Designing an antibody Fv against a Francisellaceae DUF2442 protein

The site on this DUF2442 domain-containing protein from Francisellaceae posed a problem of mixed chemistry. Lysines and aspartates lay among small hydrophobic side chains and polar loops, so a binder had to cover nonpolar surface while accommodating both signs of charge.

Target: MYWDIKKVNYKQHLKLEVEFVDGLKGDVCFAIDNLRGVFEPLKNTAEFKKFFIGNGHTIVWDCGVDVAPDRLHKDIKNKGVCIL

Starting Fv: VH: EVQLQESGPSLVKPSQTLSLTCSVTGDSIDVDESSWIRKFPGNKLEYMGYIEFDGETLYHPSLKSRISITRDTSKNQYYLQLNSVTTEDTATYYCARDELLYWGQGTSVTVSS VL: DIVLTQSPATLSVTPGDSVSLSCRASQSVSLELHWYQQKSHESPRLLIKYASMSMSGIPSRFSGSGSGTDFTLSINSVETEDFGMYFCQQDKDIPATFGGGTKLEIK

In silico complex, binder last:
């Protein structure tokens, strides 16, 4: 089963709301201390807002970072939120 | 090093407007949200609201009719304006940024005749 | 508004004691609960994000746990610099709210 992402909305800095094709919705929160290496640009709000849903059904940022849906769906289903 | 500093009057009369400035160094205000929080006598904290890097604001519903948060990116400052103050607005006011990671020192404001 | 109720209001302890501070939410905040320390005449300091994620530079004696409506900040072997106020805060729903605080003081 695939957990394709249907919609992503910006909620606030380092927080998105994600809706999956199966209707599951929840928050994805980024812990600032975990934003290292290639993720460092996401600490900047302007860069963080430049997300879209890519061809692989991932959340993709202009800086080249992506996040796959499998962990997001699992955590949101089990815990109500995914913290990355 | 990111530093925030509040400035403004320490005494405001009832019915007047409280105006505060947060000066930011070590980071640009056009990259993260910029918040105001206040602490009342008795240690109660209230999240007043924020302004995003693109200028959009979000305010505590109880303050929405009286509050304005603005910024000047050329000065790297953001501002609180609270209209029609009463003695119940007496508090220590803090500016804070980056999901409340960085805080100013706080400025004490008394509303009194 | 989500009400956060902290208990006890005051904890009097001797350095070296271990303590637990409680925060209860009036409705579920999932893991979106954060802990702050505020010492006298200082600004709040973020200790723990998302119930249990310690911020960089925070001593390991601080830990957080819980989810939903019941949360705990634990301090293992309190040190003299730990005395002060502790607040929980939620940002699951608007408006973001703080608890009333717990004062940790020397016995």
């Amino acid at each position: 089963m695939y957990w394709d992402i249907k919609k992503v909305n910006y909620k606030q800095h380092l927080k998105l709301e994600v809706e999956f094709v199966d209707g599951l919705k929840g928050d994805v929160c980024f812990a600032i201390d975990n934003l290292r290496g290639v993720f460092e640009p996401l600490k900047n709000t302007a860069e963080f807002k430049k997300f879209f849903i890519g061809n692989g059904h991932t959340i993709v940022w202009d800086c080249g970072v992506d996040v796959a849906p499998d962990r997001l769906h699992k955590d949101i289903k089990n815990k109500g939120v995914c913290i990355l | 090093e990111v530093q925030l500093q509040e400035s403004g009057p320490s005494l405001v009369k009832p019915s007047q407007t409280l105006s505060l400035t947060c000066s930011v160094t070590g980071d640009s205000i056009d990259v993260d949200e910029s918040s105001w929080i206040r602490k009342f006598p008795g240690n109660k904290l209230e999240y007043m609201g924020y302004i995003e890097f693109d200028g959009e604001t979000l305010y505590h519903p109880s303050l929405k009719s009286r509050i304005s948060i603005t910024r000047d990116t050329s000065k790297n400052q953001y501002y609180l304006q609270l209209n029609s103050v009463t003695t119940e607005d007496t508090a220590t006011y803090y500016c804070a940024r980056d999901e409340l990671l960085y805080w100013g020192q706080g400025t004490s404001v008394t509303v009194s005749s | 508004d989500i009400v956060l109720t902290q208990s006890p209001a005051t904890l009097s302890v001797t350095p070296g004691d271990s303590v637990s501070l409680s925060c209860r939410a009036s409705q579920s905040v999932s893991l979106e609960l954060h802990w702050y320390q505020q010492k006298s005449h200082e600004s709040p300091r973020l200790l723990i994000k998302y119930a249990s994620m310690s911020m960089s530079g925070i001593p390991s004696r601080f830990s957080g746990s819980g989810s939903g409506t019941d949360f705990t900040l634990s301090i293992n072997s309190v040190e003299t610099e730990d005395f002060g106020m502790y607040f929980c805060q939620q940002d699951k729903d608007i408006p973001a709210t703080f608890g009333g605080g717990t004062k940790l003081e020397i016995k």

All structures and outcomes here came from models, and none was checked by experiment. Numbering is sequential along each chain and follows no antibody scheme. Binder residues are marked heavy or light. Each step was compared with the working design, the best one up to that point.

Step 1. Light L31Y lowered predicted affinity and was dropped. In CDR-L1, the leucine had rested against target V81 and I83. The tyrosine variant could not be placed reliably, so its contacts were unknown, though a bulky ring may have fitted poorly on this aliphatic patch.

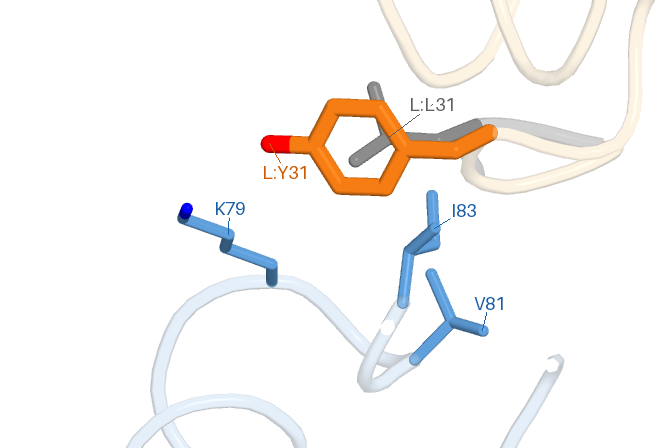
Light L31Y is overlaid on the earlier pose near target K79, V81 and I83, with the old side chain gray, the new one orange and target residues blue. Here and below, any dashes link polar atoms that lie close in one sampled model; the text goes by what most predictions agree on, which may be fewer bonds.

Step 2. With light E32W, the design came out behind in the prediction and was set aside. This CDR-L1 glutamate had formed a salt bridge with target K15 while lying near the like charge of target D27. No dependable pose emerged, but a large indole plausibly suited that charged pair poorly.

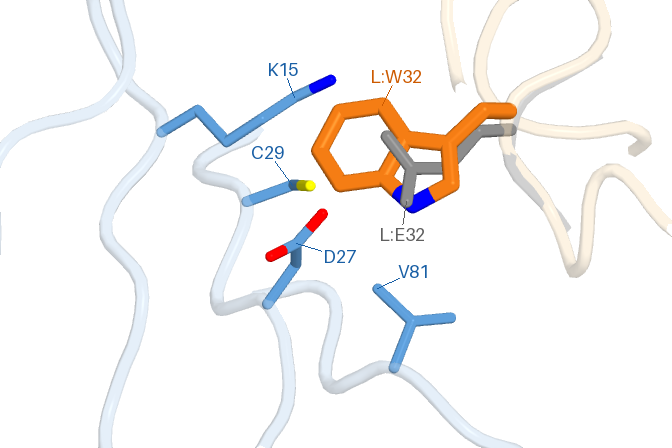
Light E32W is overlaid on the earlier pose beside target K15, D27, C29 and V81.

Step 3. Heavy E33I + heavy E52D + light S56Y made the modelled interface deteriorate, and none was kept. Heavy E33 (CDR-H1) had grazed target H13, heavy E52 (CDR-H2) had hydrogen-bonded to and packed against target Y10, and the light S56 backbone (CDR-L2) had bonded to target D33. The variant's pose was uncertain, and no single change could be blamed.

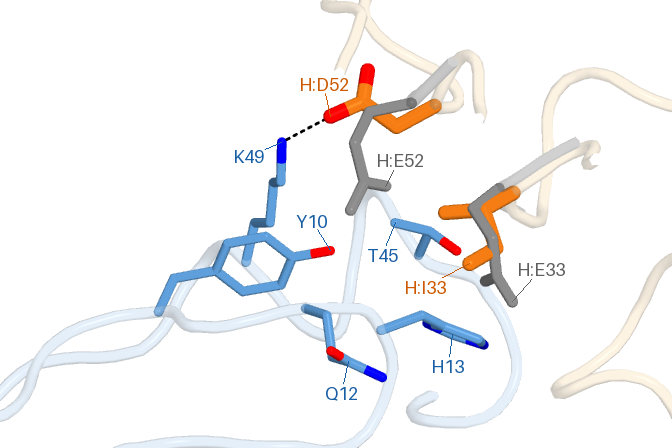
Heavy E52D and E33I are shown with target Y10, Q12, H13, T45 and K49.

Step 4. Light S30T raised predicted affinity and entered the working design. The CDR-L1 serine had packed against target V81, whereas threonine also reached target G80, probably thanks to its extra methyl group. Elsewhere, heavy E33 gained a hydrogen bond to target Q12.

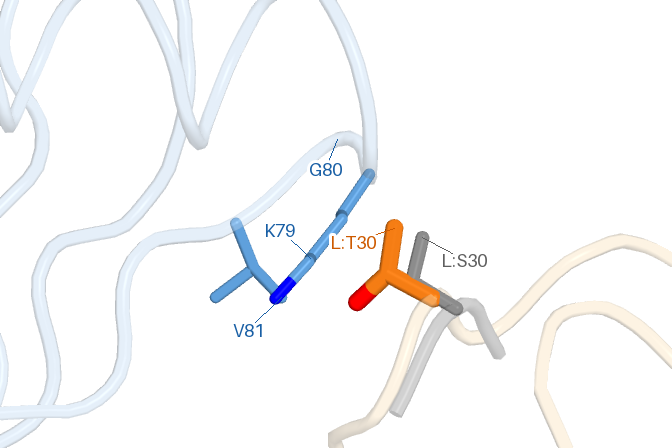
Light S30T is shown with target K79, G80 and V81.

Step 5. Light E32Q improved the modelled interface and was kept. Glutamine gave up the salt bridge to target K15 but hydrogen-bonded to both K15 and D27, still packing on target C29 and V81. An amide can both donate and accept, so it likely served the two charges without glutamate's repulsion or tryptophan's bulk. Heavy Y50 also met target Q12, while heavy D32 lost its bond to target H13.

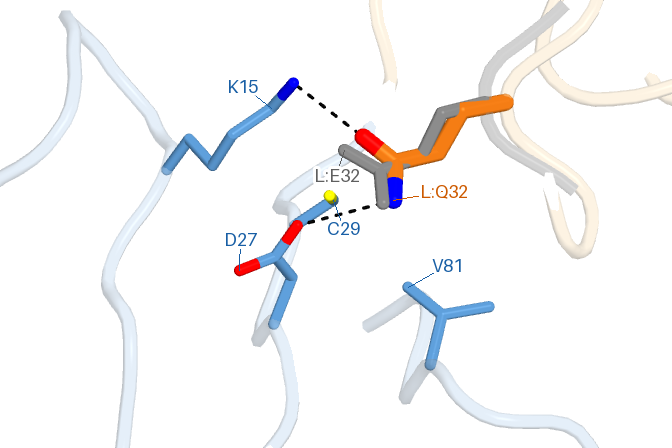
Light E32Q is shown with target K15, D27, C29 and V81.

Step 6. Heavy E99Q came out ahead in the prediction and was carried forward. This CDR-H3 position kept its packing against target L14 and added a hydrogen bond to the target H13 backbone. The likely reason was that glutamine can donate to a backbone carbonyl, which a carboxylate cannot.

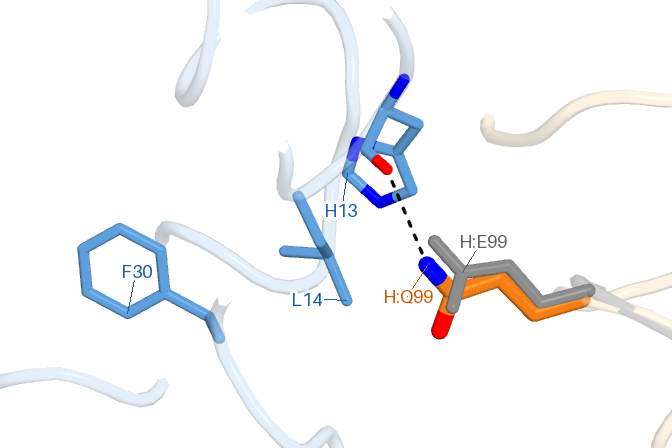
Heavy E99Q is shown with target H13, L14 and F30.

Step 7. After heavy V31N + heavy D32G + light M55V, predicted affinity rose, and all three stayed. In CDR-H1, heavy V31 had packed on target N44 and bonded to target T45 through its own backbone. Asparagine kept that packing and bonded to T45 and the target K43 and T45 backbones. Heavy G32 traded aspartate's packing on target H13 for a backbone bond to T45. Light position 55 (CDR-L2) only brushed target D33 in either form.

Elsewhere, framework light K49 gained a salt bridge to target D33 and light M53 packed on target I83, while the contacts of light S56 with D33 and heavy Y50 with target Q12 lapsed. Credit could not be divided among the changes.

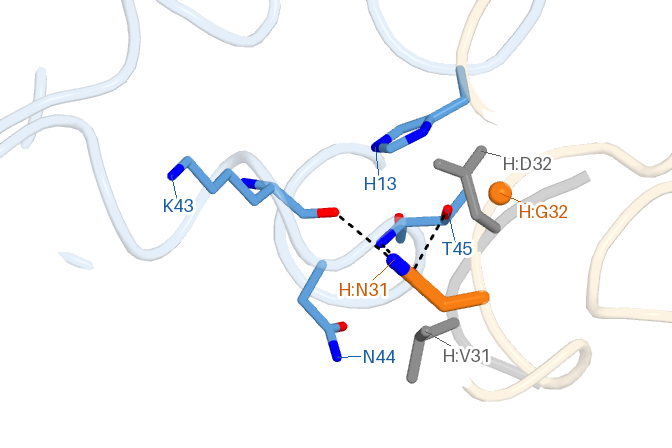
Heavy V31N and D32G are shown with target H13, K43, N44 and T45.

Step 8. Under heavy N31H + heavy E33H, the modelled interface deteriorated, and both were discarded. Heavy H31 still packed on target N44 but lost asparagine's bonds to target K43 and T45. Heavy H33 scarcely reached target Q12 and H13, to which glutamate had bonded. These losses probably outweighed a new salt bridge from heavy E52 to target K49, though neither change was tested alone.

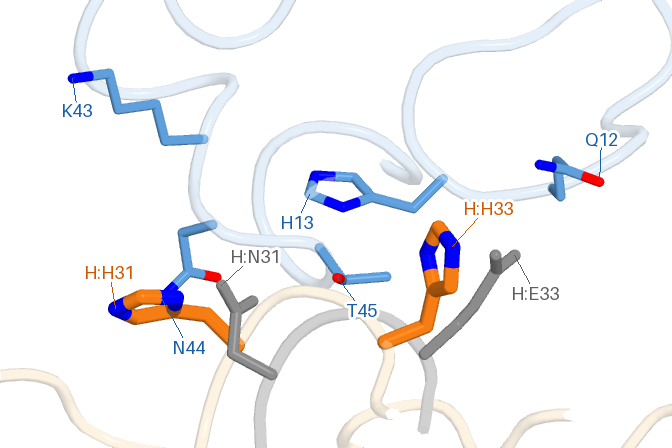
Heavy N31H and E33H are shown with target Q12, H13, K43, N44 and T45.

Step 9. Light S56N + light K92R left predicted affinity about level and were not adopted. Light position 56 stayed at the fringe of target D33. In CDR-L3, lysine had skimmed target K15 and D27, and arginine skimmed target K11 and K15, so little was at stake.

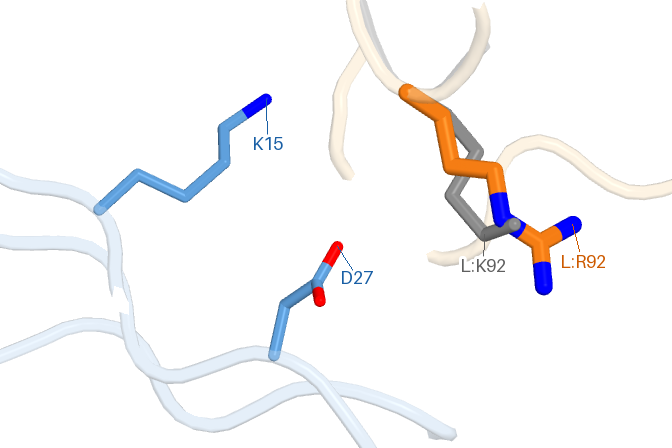
Light K92R is shown with target K15 and D27.

Step 10. Heavy L58Y made no clear difference in the prediction, so leucine remained. Neither side chain held a steady target contact from this CDR-H2 position in these models.

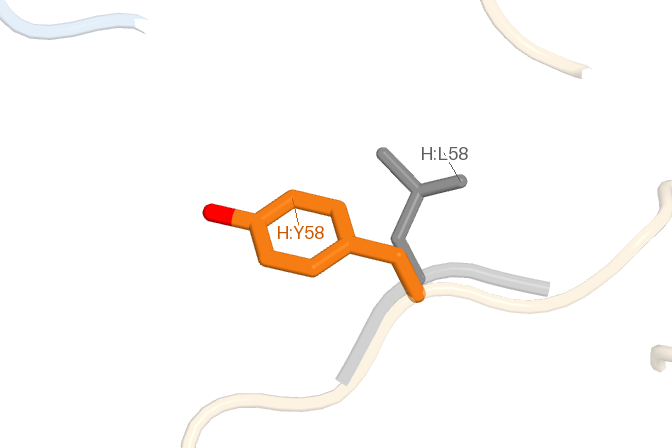
Heavy L58Y is shown with no target residue close enough to be drawn.

Step 11. Heavy D54L + light D91Q improved the modelled interface and joined the working design. In CDR-H2, a salt bridge to target K49 gave way to leucine packing on target T45 and A46, a helical surface with methyl groups to cover. Light position 91 (CDR-L3) kept its backbone bond to target K15.

CDR-H1 also resettled. The heavy D30 backbone bonded to target N44, and heavy G32 bonded backbone to backbone with target K43. Heavy N31 packed on K43, giving up its N44 packing and its bonds to the K43 and T45 backbones. The leucine's packing was a plausible cause of the gain but was never isolated.

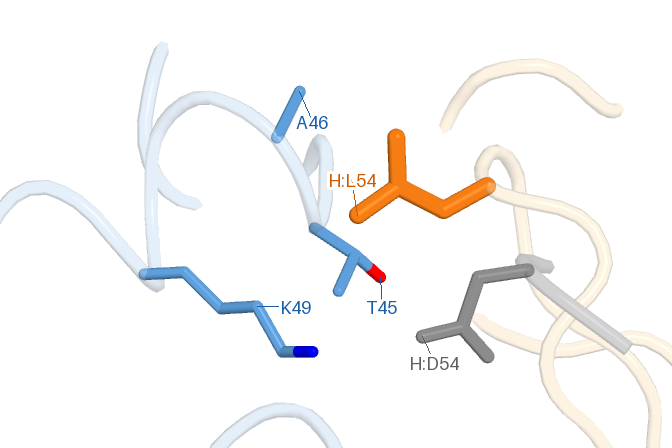
Heavy D54L is shown with target T45, A46 and K49.

Step 12. With heavy E56D, predicted affinity held roughly steady, and glutamate was retained. Both acids formed a salt bridge from CDR-H2 to target K49, suggesting that the flexible lysine tolerated either length.

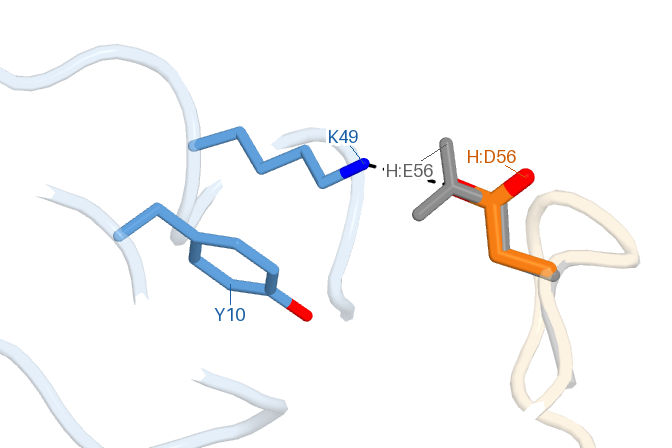
Heavy E56D is shown with target Y10 and K49.

Step 13. Heavy Q99R sent predicted affinity down sharply and was rejected. By then glutamine was bonding to the target F30 and I32 backbones and packing on I32. Arginine bonded to the target H13 backbone instead and brought positive charge near target K15, a probable repulsion. CDR-H1 also lost its step 11 contacts, with heavy N31 reverting to its earlier ones.

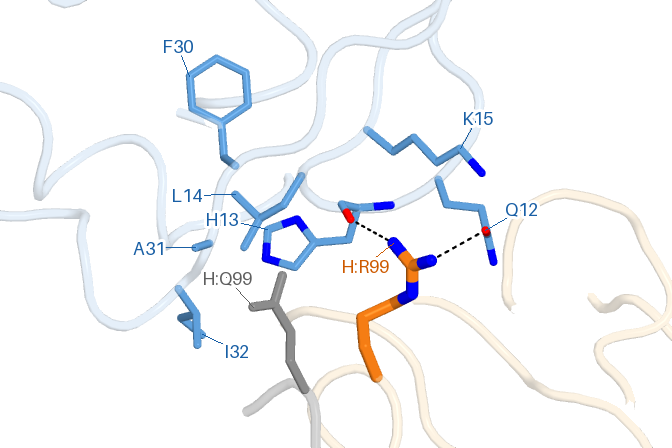
Heavy Q99R is shown with target Q12, H13, L14, K15, F30, A31 and I32.

Step 14. Light K92R, this time alone, came out about even in the prediction and was left out. Lysine had only grazed target K15 and D27, while the arginine variant bonded to K15 through its backbone. That extra bond brought no evident benefit.

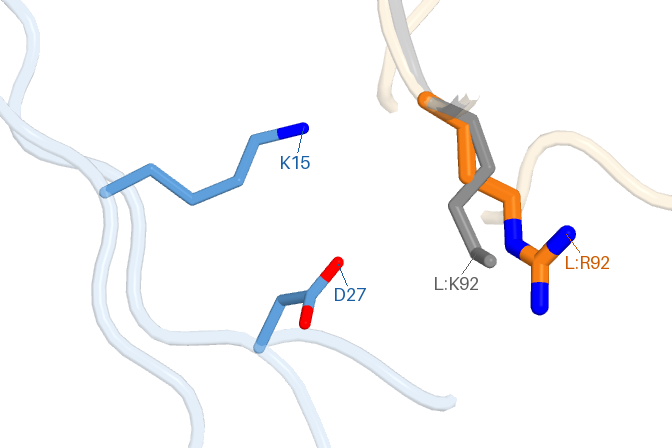
Light K92R is shown with target K15 and D27.

Step 15. With heavy E33P, the modelled interface deteriorated greatly, so glutamate stayed. It had only brushed target H13 at this stage, and proline packed against it. Heavy E52 also gained a bond to target Y10, and heavy F53 packed on target T45. However, heavy D30, N31 and G32 lost their hold on target K43 and N44. Proline restricts the backbone and lacks an amide hydrogen, so it may have distorted CDR-H1.

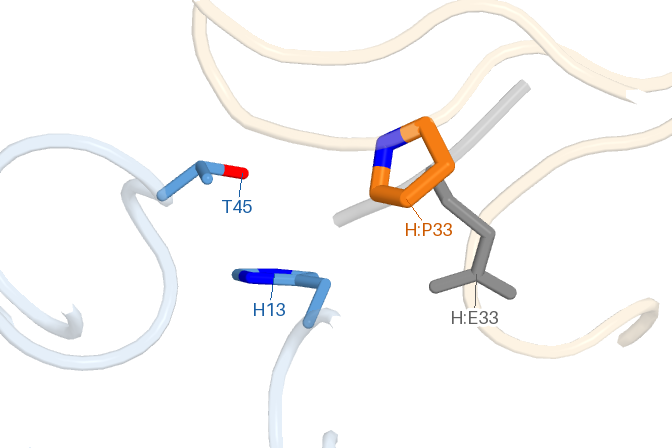
Heavy E33P is shown with target H13 and T45.

Step 16. Heavy D30Y left the modelled interface about as good as before and was not taken up. The bond to target N44 came from the CDR-H1 backbone and survived the swap. The ring added packing on N44 to no clear effect.

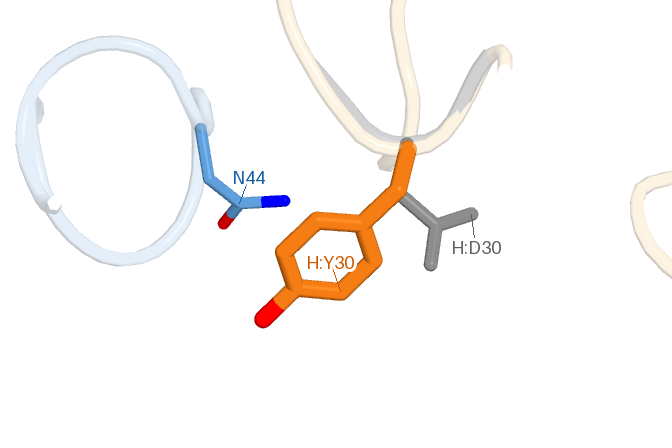
Heavy D30Y is shown with target N44.

The best design was that of step 11, which came out far ahead of the start in the prediction and had a confidently modelled interface. It carried heavy V31N + D32G + D54L + E99Q and light S30T + E32Q + M55V + D91Q.

Final Fv: VH: EVQLQESGPSLVKPSQTLSLTCSVTGDSIDNGESSWIRKFPGNKLEYMGYIEFLGETLYHPSLKSRISITRDTSKNQYYLQLNSVTTEDTATYYCARDQLLYWGQGTSVTVSS VL: DIVLTQSPATLSVTPGDSVSLSCRASQSVTLQLHWYQQKSHESPRLLIKYASMSVSGIPSRFSGSGSGTDFTLSINSVETEDFGMYFCQQQKDIPATFGGGTKLEIK

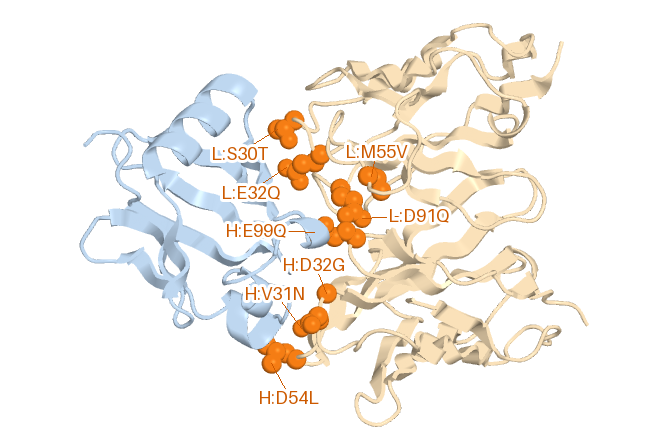
The whole final complex is shown with the target pale blue, the binder pale orange and side chains that differ from the start as orange spheres.

For this target, the predictions favored neutral amides at two positions: light Q32, between target K15 and D27, and heavy Q99, against the backbone at target F30 and I32. Along the target's G80, V81 and I83 surface they favored modest side chains in CDR-L1, light T30 and L31, with light Y50 and M53 covering I83 from CDR-L2.

Across target K43 to A46, the favored arrangement combined backbone bonds from heavy D30 and G32, packing by heavy N31, F53 and L54, and a hydrogen bond from heavy E52, although the changes kept there were only tested in groups. Charge remained where it had an opposite partner, with an acid at heavy 56 facing target K49 and light K49 facing target D33.

The predictions argued against large aromatics at light 31 and 32, an acid beside target D27, arginine at heavy 99 near target K15, and proline at heavy 33. The swaps tried at heavy 30, 56 and 58 and at light 92 offered no clear predicted gain.